Researcher: The target is a helix-turn-helix transcriptional regulator from an uncultured Acetatifactor species, possibly just one domain of it.

Target sequence: MLQICEKIFGCTFSQLLNQIRFQKAHLFLKNSSLTVNQISKMLGYENPENFMWVFKKIHKMTPSQYRELYHGKTGEERPS

Starting minibinder: SMSLAEAAQKLINYFVAVSAGDEEEAERLANEIMDFAKDPENKKELRKALKLLRKVLKKLPDPNFDRIYRYFRKFL

Predicted complex (target, then binder):
């Protein structure tokens, strides 16, 4: 698991797991009204603070701010 | 031509697309992966990638990943 992940995917196991988590977070934020707390749980974080910290570190904004980037149109009404 | 690293990334994107219900993207990715897998050596390497990806995906609380794994494994 250790070095095989780097040879095949070009990253560590933990990095690959986080990549997948953030791809799913993007889709949840773009396509649903799930709260940040609900999204954190669906991604397997034990607490939402860890999710928010990592998300903000990677994207330089909060999950709520990120969601606003994709809801610039009024065609769909969703909670912020 | 597509590299193994690129094909492995498309495999990740395939699982995410299926889990999100994006059937059009999933079909596009599956076709590209299968084209890569026509070469027997590429197919062999993708099987290793799929097996490792399964271990990563088991860390996520998504009930559909094992079903997607078993479906896609039939083609590799």
């Amino acid at each position: 698991m250790l070095q095989i992940c780097e040879k095949i995917f070009g990253c560590t196991f933990s990095q690959l797991l986080n990549q997948i988590r953030f791809q799913k977070a993007h889709l949840f934020l773009k396509n649903s009204s799930l709260t940040v707390n609900q999204i954190s749980k669906m991604l397997g974080y034990e607490n939402p603070e860890n999710f928010m910290w990592v998300f903000k570190k990677i994207h330089k904004m909060t999950p709520s701010q990120y969601r606003e980037l994709y809801h610039g149109k009024t065609g769909e009404e969703r909670p912020s | 031509s597509m590299s193994l690293a690129e094909a492995a990334q498309k495999l990740i994107n395939y699982f995410v697309a299926v889990s999100a219900g994006d059937e059009e993207e999933a079909e596009r990715l599956a076709n590209e992966i299968m084209d890569f897998a026509k070469d027997p050596e590429n197919k062999k390497e993708l099987r290793k990638a799929l097996k490792l990806l399964r271990k990563v995906l088991k860390k996520l609380p998504d009930p559909n990943f094992d079903r997607i794994y078993r479906y896609f494994r039939k083609f590799l």

Modeller: Every structure and outcome here is computed by a prediction model, with nothing measured in a lab.

Researcher: What does Ala8→Gly + Pro61→Ala do to the binder?

Modeller: It is predicted to bind more weakly. Ala8, in helix 1, rests on the target's Phe9, and Pro61, in a loop, meets the target's Met42, Leu43 and Gly44. The variant cannot be placed reliably, but both mutations remove nonpolar surface and loosen the backbone.

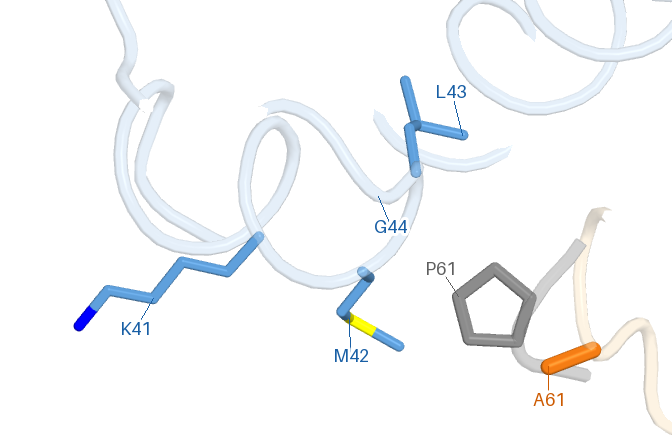
Pro61→Ala beside the target's Met42, Leu43 and Gly44, with the old side chain gray, the new one orange and target residues blue. Each close-up shows one of several predicted models, with close polar atoms joined by dashes; the text follows the consensus of the predictions, so the two can differ.

Researcher: And Ala8→Val + Asp62→Glu?

Modeller: That is expected to hurt, and the binder's placement is uncertain. Branched valine may crowd the target's Phe9, while glutamate lengthens the loop side chain that forms a salt bridge with the target's Lys24. Their effects cannot be separated.

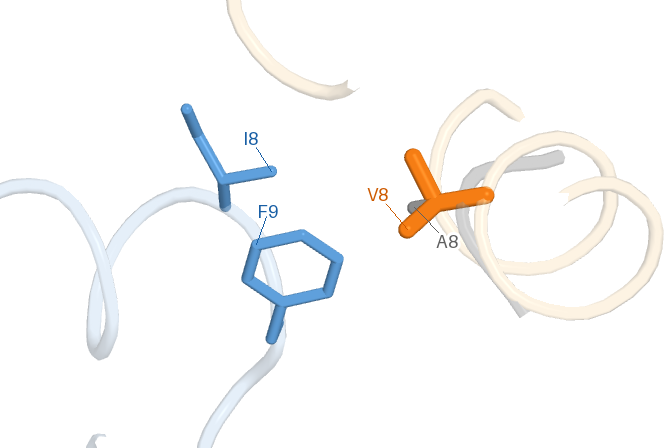
Ala8→Val near the target's Ile8 and Phe9.

Researcher: What about Ile12→Leu + Ala20→Arg, in helix 1?

Modeller: The model makes it far less likely to bind. Ile12 sits against the target's Phe9, Leu16 and Ile20, and Ala20 against its Leu27. No dependable complex emerges, though a long, charged arginine may suit that leucine poorly.

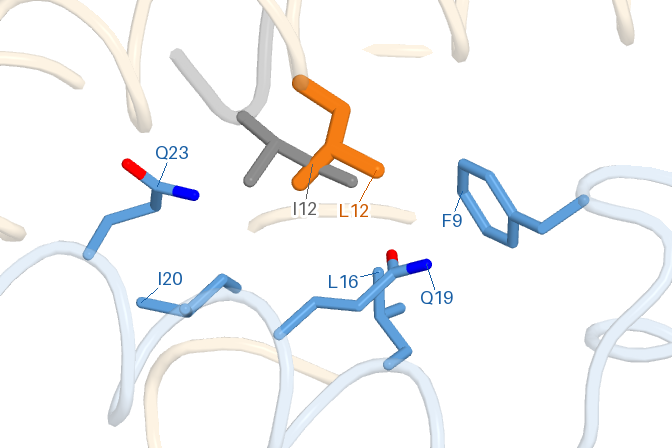
Ile12→Leu among the target's Phe9, Leu16 and Ile20.

Researcher: How does Ala49→Pro + Leu57→Pro fare?

Modeller: It is predicted to be very damaging, with no trustworthy binding arrangement. Ala49 and Leu57 contact the target's Phe9 and Ile20, respectively. Proline lacks the backbone hydrogen a helix needs, so these mutations probably distort helix 3.

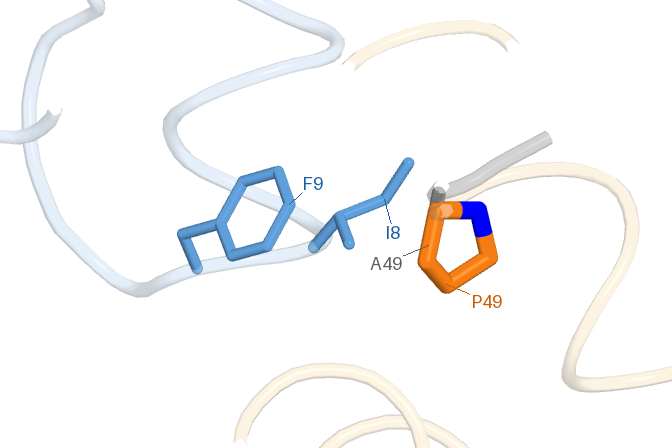
Ala49→Pro by the target's Ile8 and Phe9.

Researcher: What happens with Gln9→Phe + Ala49→Val?

Modeller: It is predicted to bind worse. The binder's Gln9 hydrogen-bonds to the target's Gln19, which a phenylalanine side chain cannot do, and valine adds bulk beside the target's Phe9. Either could matter, since the new contacts are unresolved.

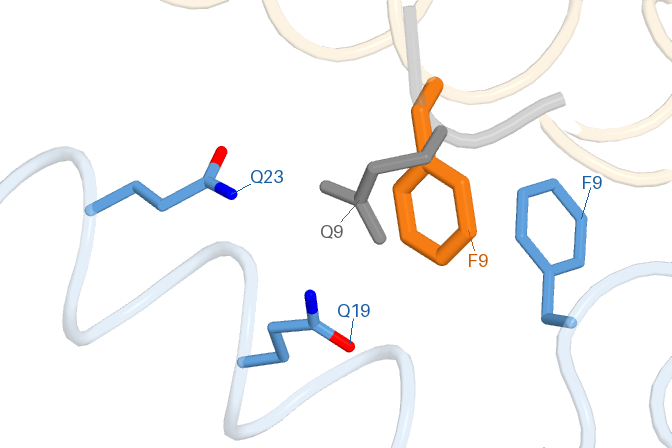
Gln9→Phe near the target's Phe9, Gln19 and Gln23.

Researcher: And Ala5→Lys + Leu52→Ile?

Modeller: This is predicted to bind much more tightly and becomes the best design so far. In helix 1, Ala5 only grazes the target's Ile8, whereas Lys5 reaches its Phe9, perhaps using the nonpolar stem of the side chain. Binder Leu4 also gains contact with Ile8. In helix 3, Ile52 keeps leucine's target partners, Ile4, Cys5 and Phe9. The credit belongs to the pair.

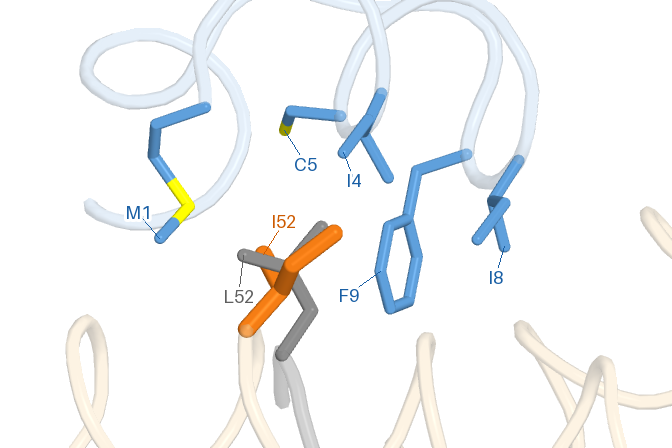
Leu52→Ile beside the target's Ile4, Cys5 and Phe9.

Researcher: On that design, what about Ala8→Leu + Phe65→Trp?

Modeller: It is expected to hurt. Leu8 touches the target's Ile8 as well as Phe9, and binder Ile52 and Leu53 gain contacts there. But binder Leu4 loses Ile8 and Ile12 loses the target's Ile20, suggesting that the bulk shifts helix 1. In helix 4, Phe65 only brushes the target's Lys24, and tryptophan finds no lasting partner.

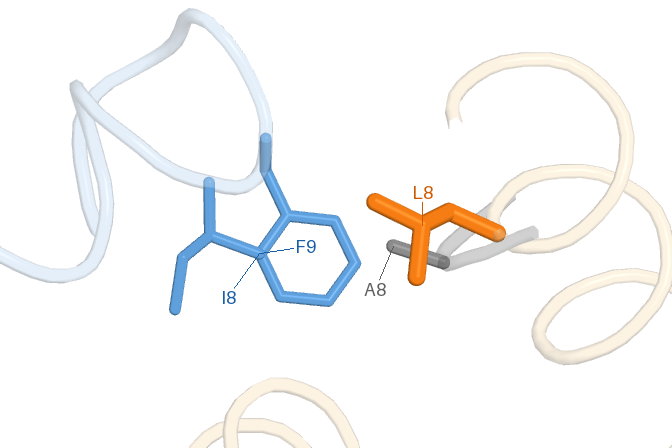
Ala8→Leu against the target's Ile8 and Phe9.

Researcher: What does Ile12→Val + Phe15→Tyr do?

Modeller: The pair is predicted to be advantageous and is carried forward. Val12 keeps the target's Phe9 and Ile20 but gives up Leu16. Phe15, in helix 1, has no consistent partner, while Tyr15 lies against the target's Ile20 and Lys24 and hydrogen-bonds to that lysine. The added hydroxyl plausibly helps, though the smaller valine may contribute too.

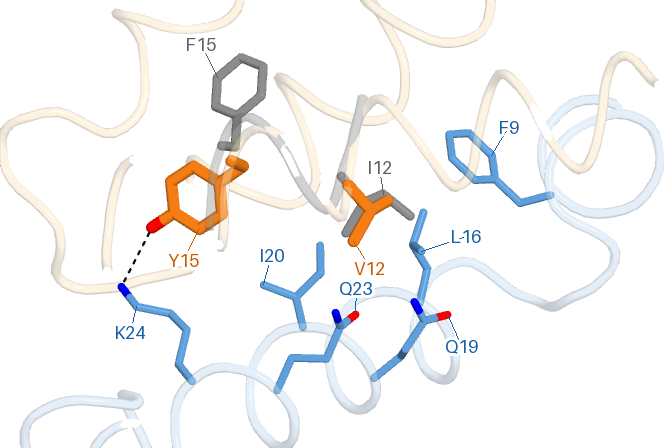
Ile12→Val + Phe15→Tyr with the target's Phe9, Leu16, Ile20 and Lys24.

Researcher: And Lys5→Glu + Ala20→Arg?

Modeller: It is predicted to bind much more weakly than the best design so far. Glu5 loses the target's Phe9 and only skims its Lys7 and Ile8. Arg20 fails to keep the target's Leu27, and binder Pro61 loses Met42. Both mutations appear to give up nonpolar contact without gaining a salt bridge.

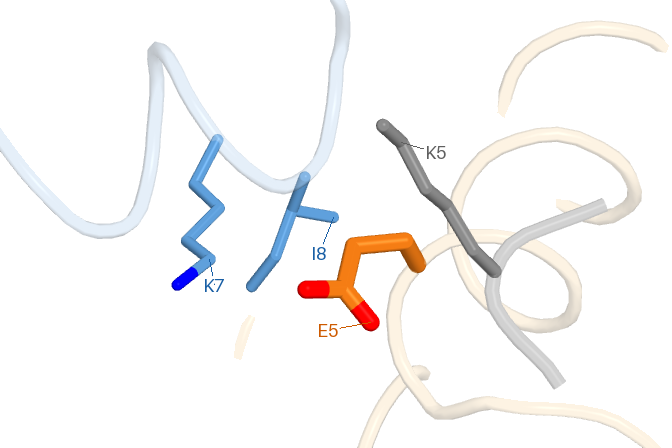
Lys5→Glu near the target's Lys7 and Ile8, with the old binder laid onto the new pose.

Researcher: What about Ala8→Arg + Val16→Gly + Ile52→Leu + Val56→Ile?

Modeller: By the model, it is much less likely to bind, and its position is unclear. Arginine brings bulk and charge beside the target's Phe9, and glycine removes the helix 1 side chain touching its Gln23 and Leu27. These seem harsher than restoring Leu52 or enlarging Val56, which meets the target's Phe13, Leu16 and Leu17.

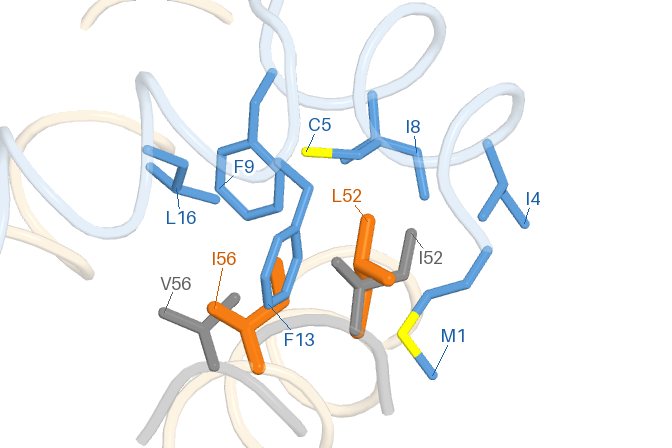
Ile52→Leu + Val56→Ile along the target's Ile4, Cys5, Phe9, Phe13 and Leu16.

Researcher: How does Val12→Tyr + Leu60→Ile do?

Modeller: It is predicted to bind far worse, with no convincing fit. Tyrosine may be too large for Val12's place against the target's Phe9 and Ile20. The other mutation is milder, reshaping a loop residue that touches the target's Leu17.

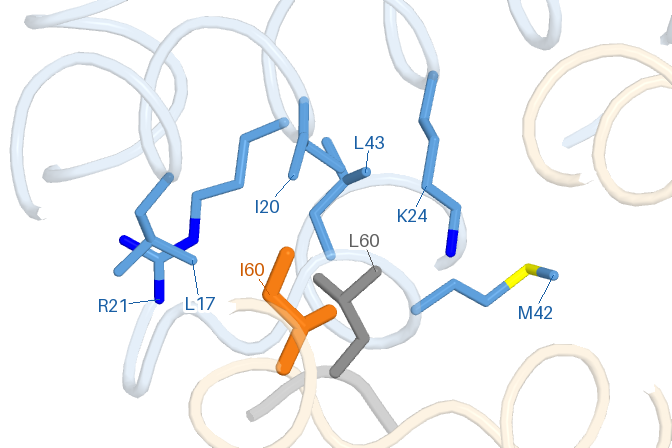
Leu60→Ile near the target's Leu17, Ile20 and Arg21.

Researcher: And Leu4→Pro + Val16→Phe + Leu53→Lys + Lys59→Arg?

Modeller: These are expected to hurt badly, and the complex is poorly defined. Proline replaces a contact with the target's Ile8, and phenylalanine may crowd its Gln23 and Leu27. Lysine adds charge where Leu53 brushes the target's Phe9 and Ile20, while arginine preserves the charge beside its Phe13 and Leu17. No single cause stands out.

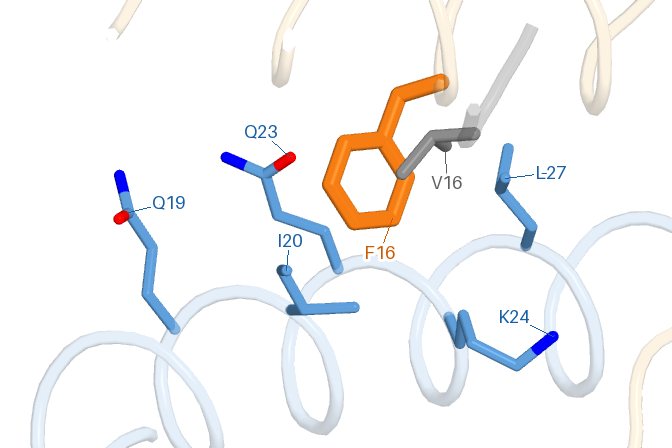
Val16→Phe beside the target's Gln23 and Leu27.

Researcher: What happens with Tyr15→Trp + Lys59→Val?

Modeller: They are predicted to be highly damaging. Trp15 keeps the target's Ile20 but loses Lys24, hydrogen bond included. The short Val59 keeps the target's Leu17 but misses Phe13. Helix 3 seems to shift: Val56 trades the target's Leu16 and Leu17 for Ile20, which Leu57 loses. New contacts from binder Lys48 and Leu53 apparently do not compensate.

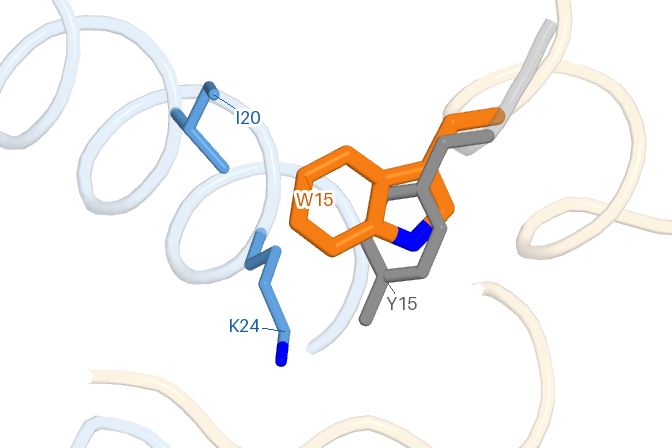
Tyr15→Trp by the target's Ile20 and Lys24.

Researcher: What about Lys55→Arg + Lys59→His + Leu60→Ile + Phe65→Ala?

Modeller: This is predicted to bind better, making it the best design so far. In helix 3, Arg55 retains the target's Met1 and Phe13, and His59 retains Phe13 and Leu17. Ile60 extends from the target's Leu17 to Ile20 and Arg21, while position 65 has no steady partner either way. Binder Lys48 gains the target's Ile8 and Ile52 gains Met1, although Pro61 loses Leu43. Ile60's wider contact may help, which would point to Tyr12 as the earlier problem, but neither is tested alone.

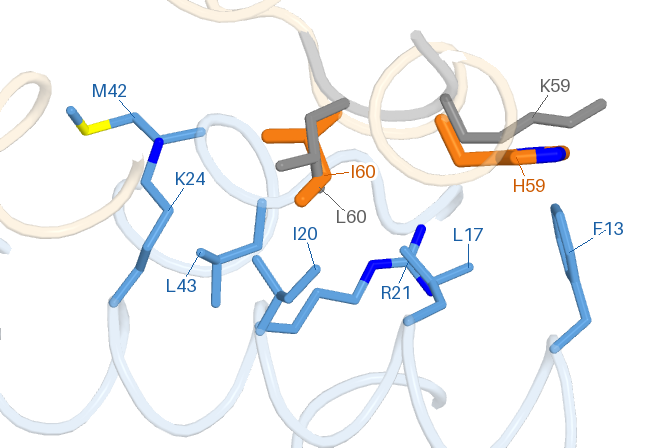
Lys59→His + Leu60→Ile with the target's Phe13, Leu17, Ile20 and Arg21.

Researcher: From there, Ala20→Pro + Ile60→Val?

Modeller: It is predicted to bind far more weakly. The shorter Val60 loses the target's Ile20 and only skims Leu17, Arg21, Met42 and Leu43, probably leaving a gap. Pro20 meets the target's Leu27 more fully than alanine, but may strain helix 1.

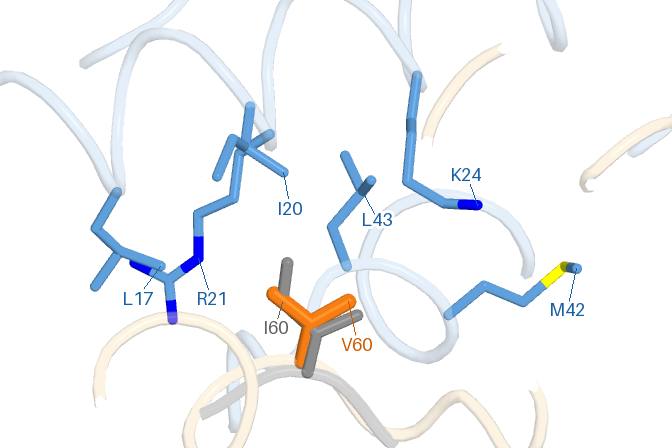
Ile60→Val near the target's Leu17, Ile20, Arg21, Met42 and Leu43.

Researcher: And Ser19→Thr + Ala20→Lys + Ile52→Met + Asp62→Glu?

Modeller: The model makes that less likely to bind. Thr19, like serine, stays marginal, Lys20 reaches the target's Leu27, and Glu62 preserves the salt bridge. Met52 exchanges the target's Met1 for Phe13, which binder Arg55 loses. Binder Lys48 also leaves the target's Ile8, and Asn13 loses its hydrogen bond to the target's Gln23. Those indirect losses may outweigh the gains.

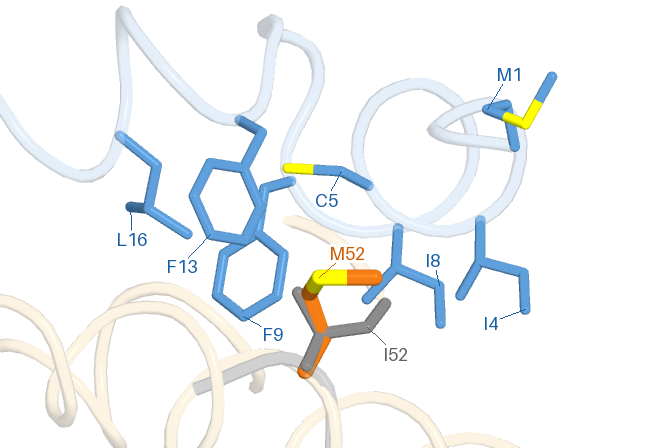
Ile52→Met among the target's Met1, Ile4, Cys5, Phe9 and Phe13.

Researcher: What does Asn13→Arg + Tyr15→Phe + Ala20→Thr + Arg55→His do?

Modeller: It is expected to hurt. Arg13 loses the hydrogen bond to the target's Gln23. Phe15 still touches the target's Ile20 and Lys24 but has no hydroxyl to bond with. Thr20 contacts the target's Leu27 and Phe28, and His55 keeps arginine's partners, though binder Ile52 loses Met1. The missing hydrogen bonds seem the likeliest cause.

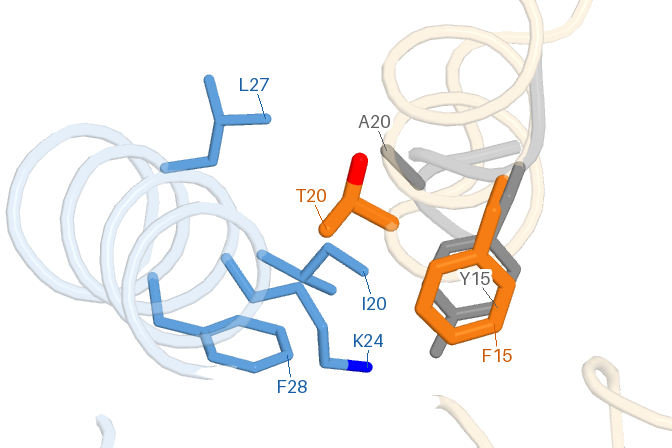
Tyr15→Phe + Ala20→Thr with the target's Ile20, Lys24, Leu27 and Phe28.

Researcher: How about Lys5→Arg + Val12→Tyr + Asn13→Leu + Leu57→Trp?

Modeller: It is predicted to bind much worse, with no reliable placement. Tyr12 and Trp57 put large rings where smaller residues meet the target's Ile20, so crowding is plausible. Leucine cannot supply Asn13's hydrogen bond, and arginine's effect at the target's Phe9 is unknown.

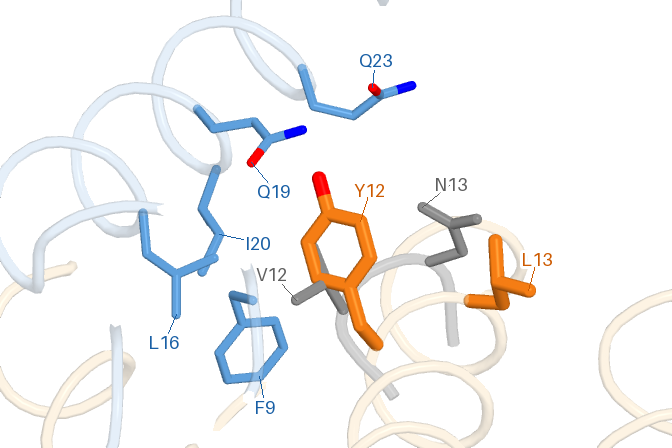
Val12→Tyr + Asn13→Leu near the target's Phe9, Ile20 and Gln23.

Researcher: Which design is best overall?

Modeller: The one with Ala5→Lys + Ile12→Val + Phe15→Tyr + Leu52→Ile + Lys55→Arg + Lys59→His + Leu60→Ile + Phe65→Ala. It is predicted to bind much more tightly than the start, with a confidently modelled interface.

Final sequence: SMSLKEAAQKLVNYYVAVSAGDEEEAERLANEIMDFAKDPENKKELRKALKILRRVLKHIPDPNADRIYRYFRKFL

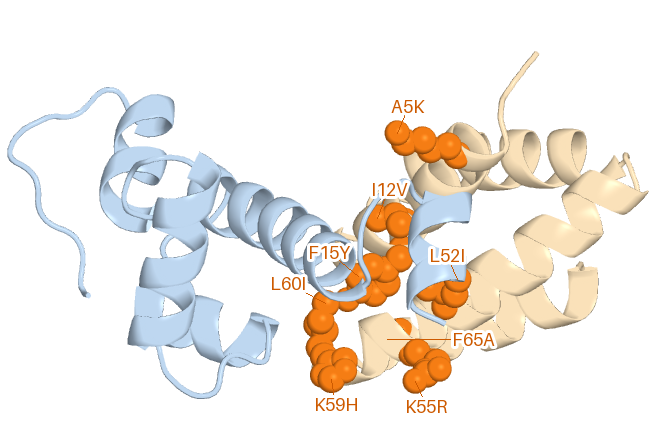
The final complex, with the target pale blue, the binder pale orange and side chains that differ from the start as orange spheres.

Researcher: What does this target want from a binder?

Modeller: Mutations always come in groups here, so single-position preferences are inferences. The predictions favor close coverage of the target's hydrophobic surface, from Ile4 and Phe9 through Phe13, Leu16 and Leu17 to Ile20. On the binder, that means small alanines at 8 and 49, and medium aliphatic residues at Leu4, Val12, Val16, Ile52, Val56, Leu57 and Ile60. Lys5, Arg55 and His59 have the reach to meet the target's aromatic rings, and Pro61 covers its Met42 and Gly44.

They also favor polar partners: binder Gln9 for the target's Gln19, Asn13 for Gln23, and Tyr15 and Asp62 for Lys24. They weigh against prolines or glycines in the helices, bulk at 8, 12 or 57, glutamate at 5, arginine at 20, valine at 59 or 60, and trading hydrogen bonds for extra nonpolar contact.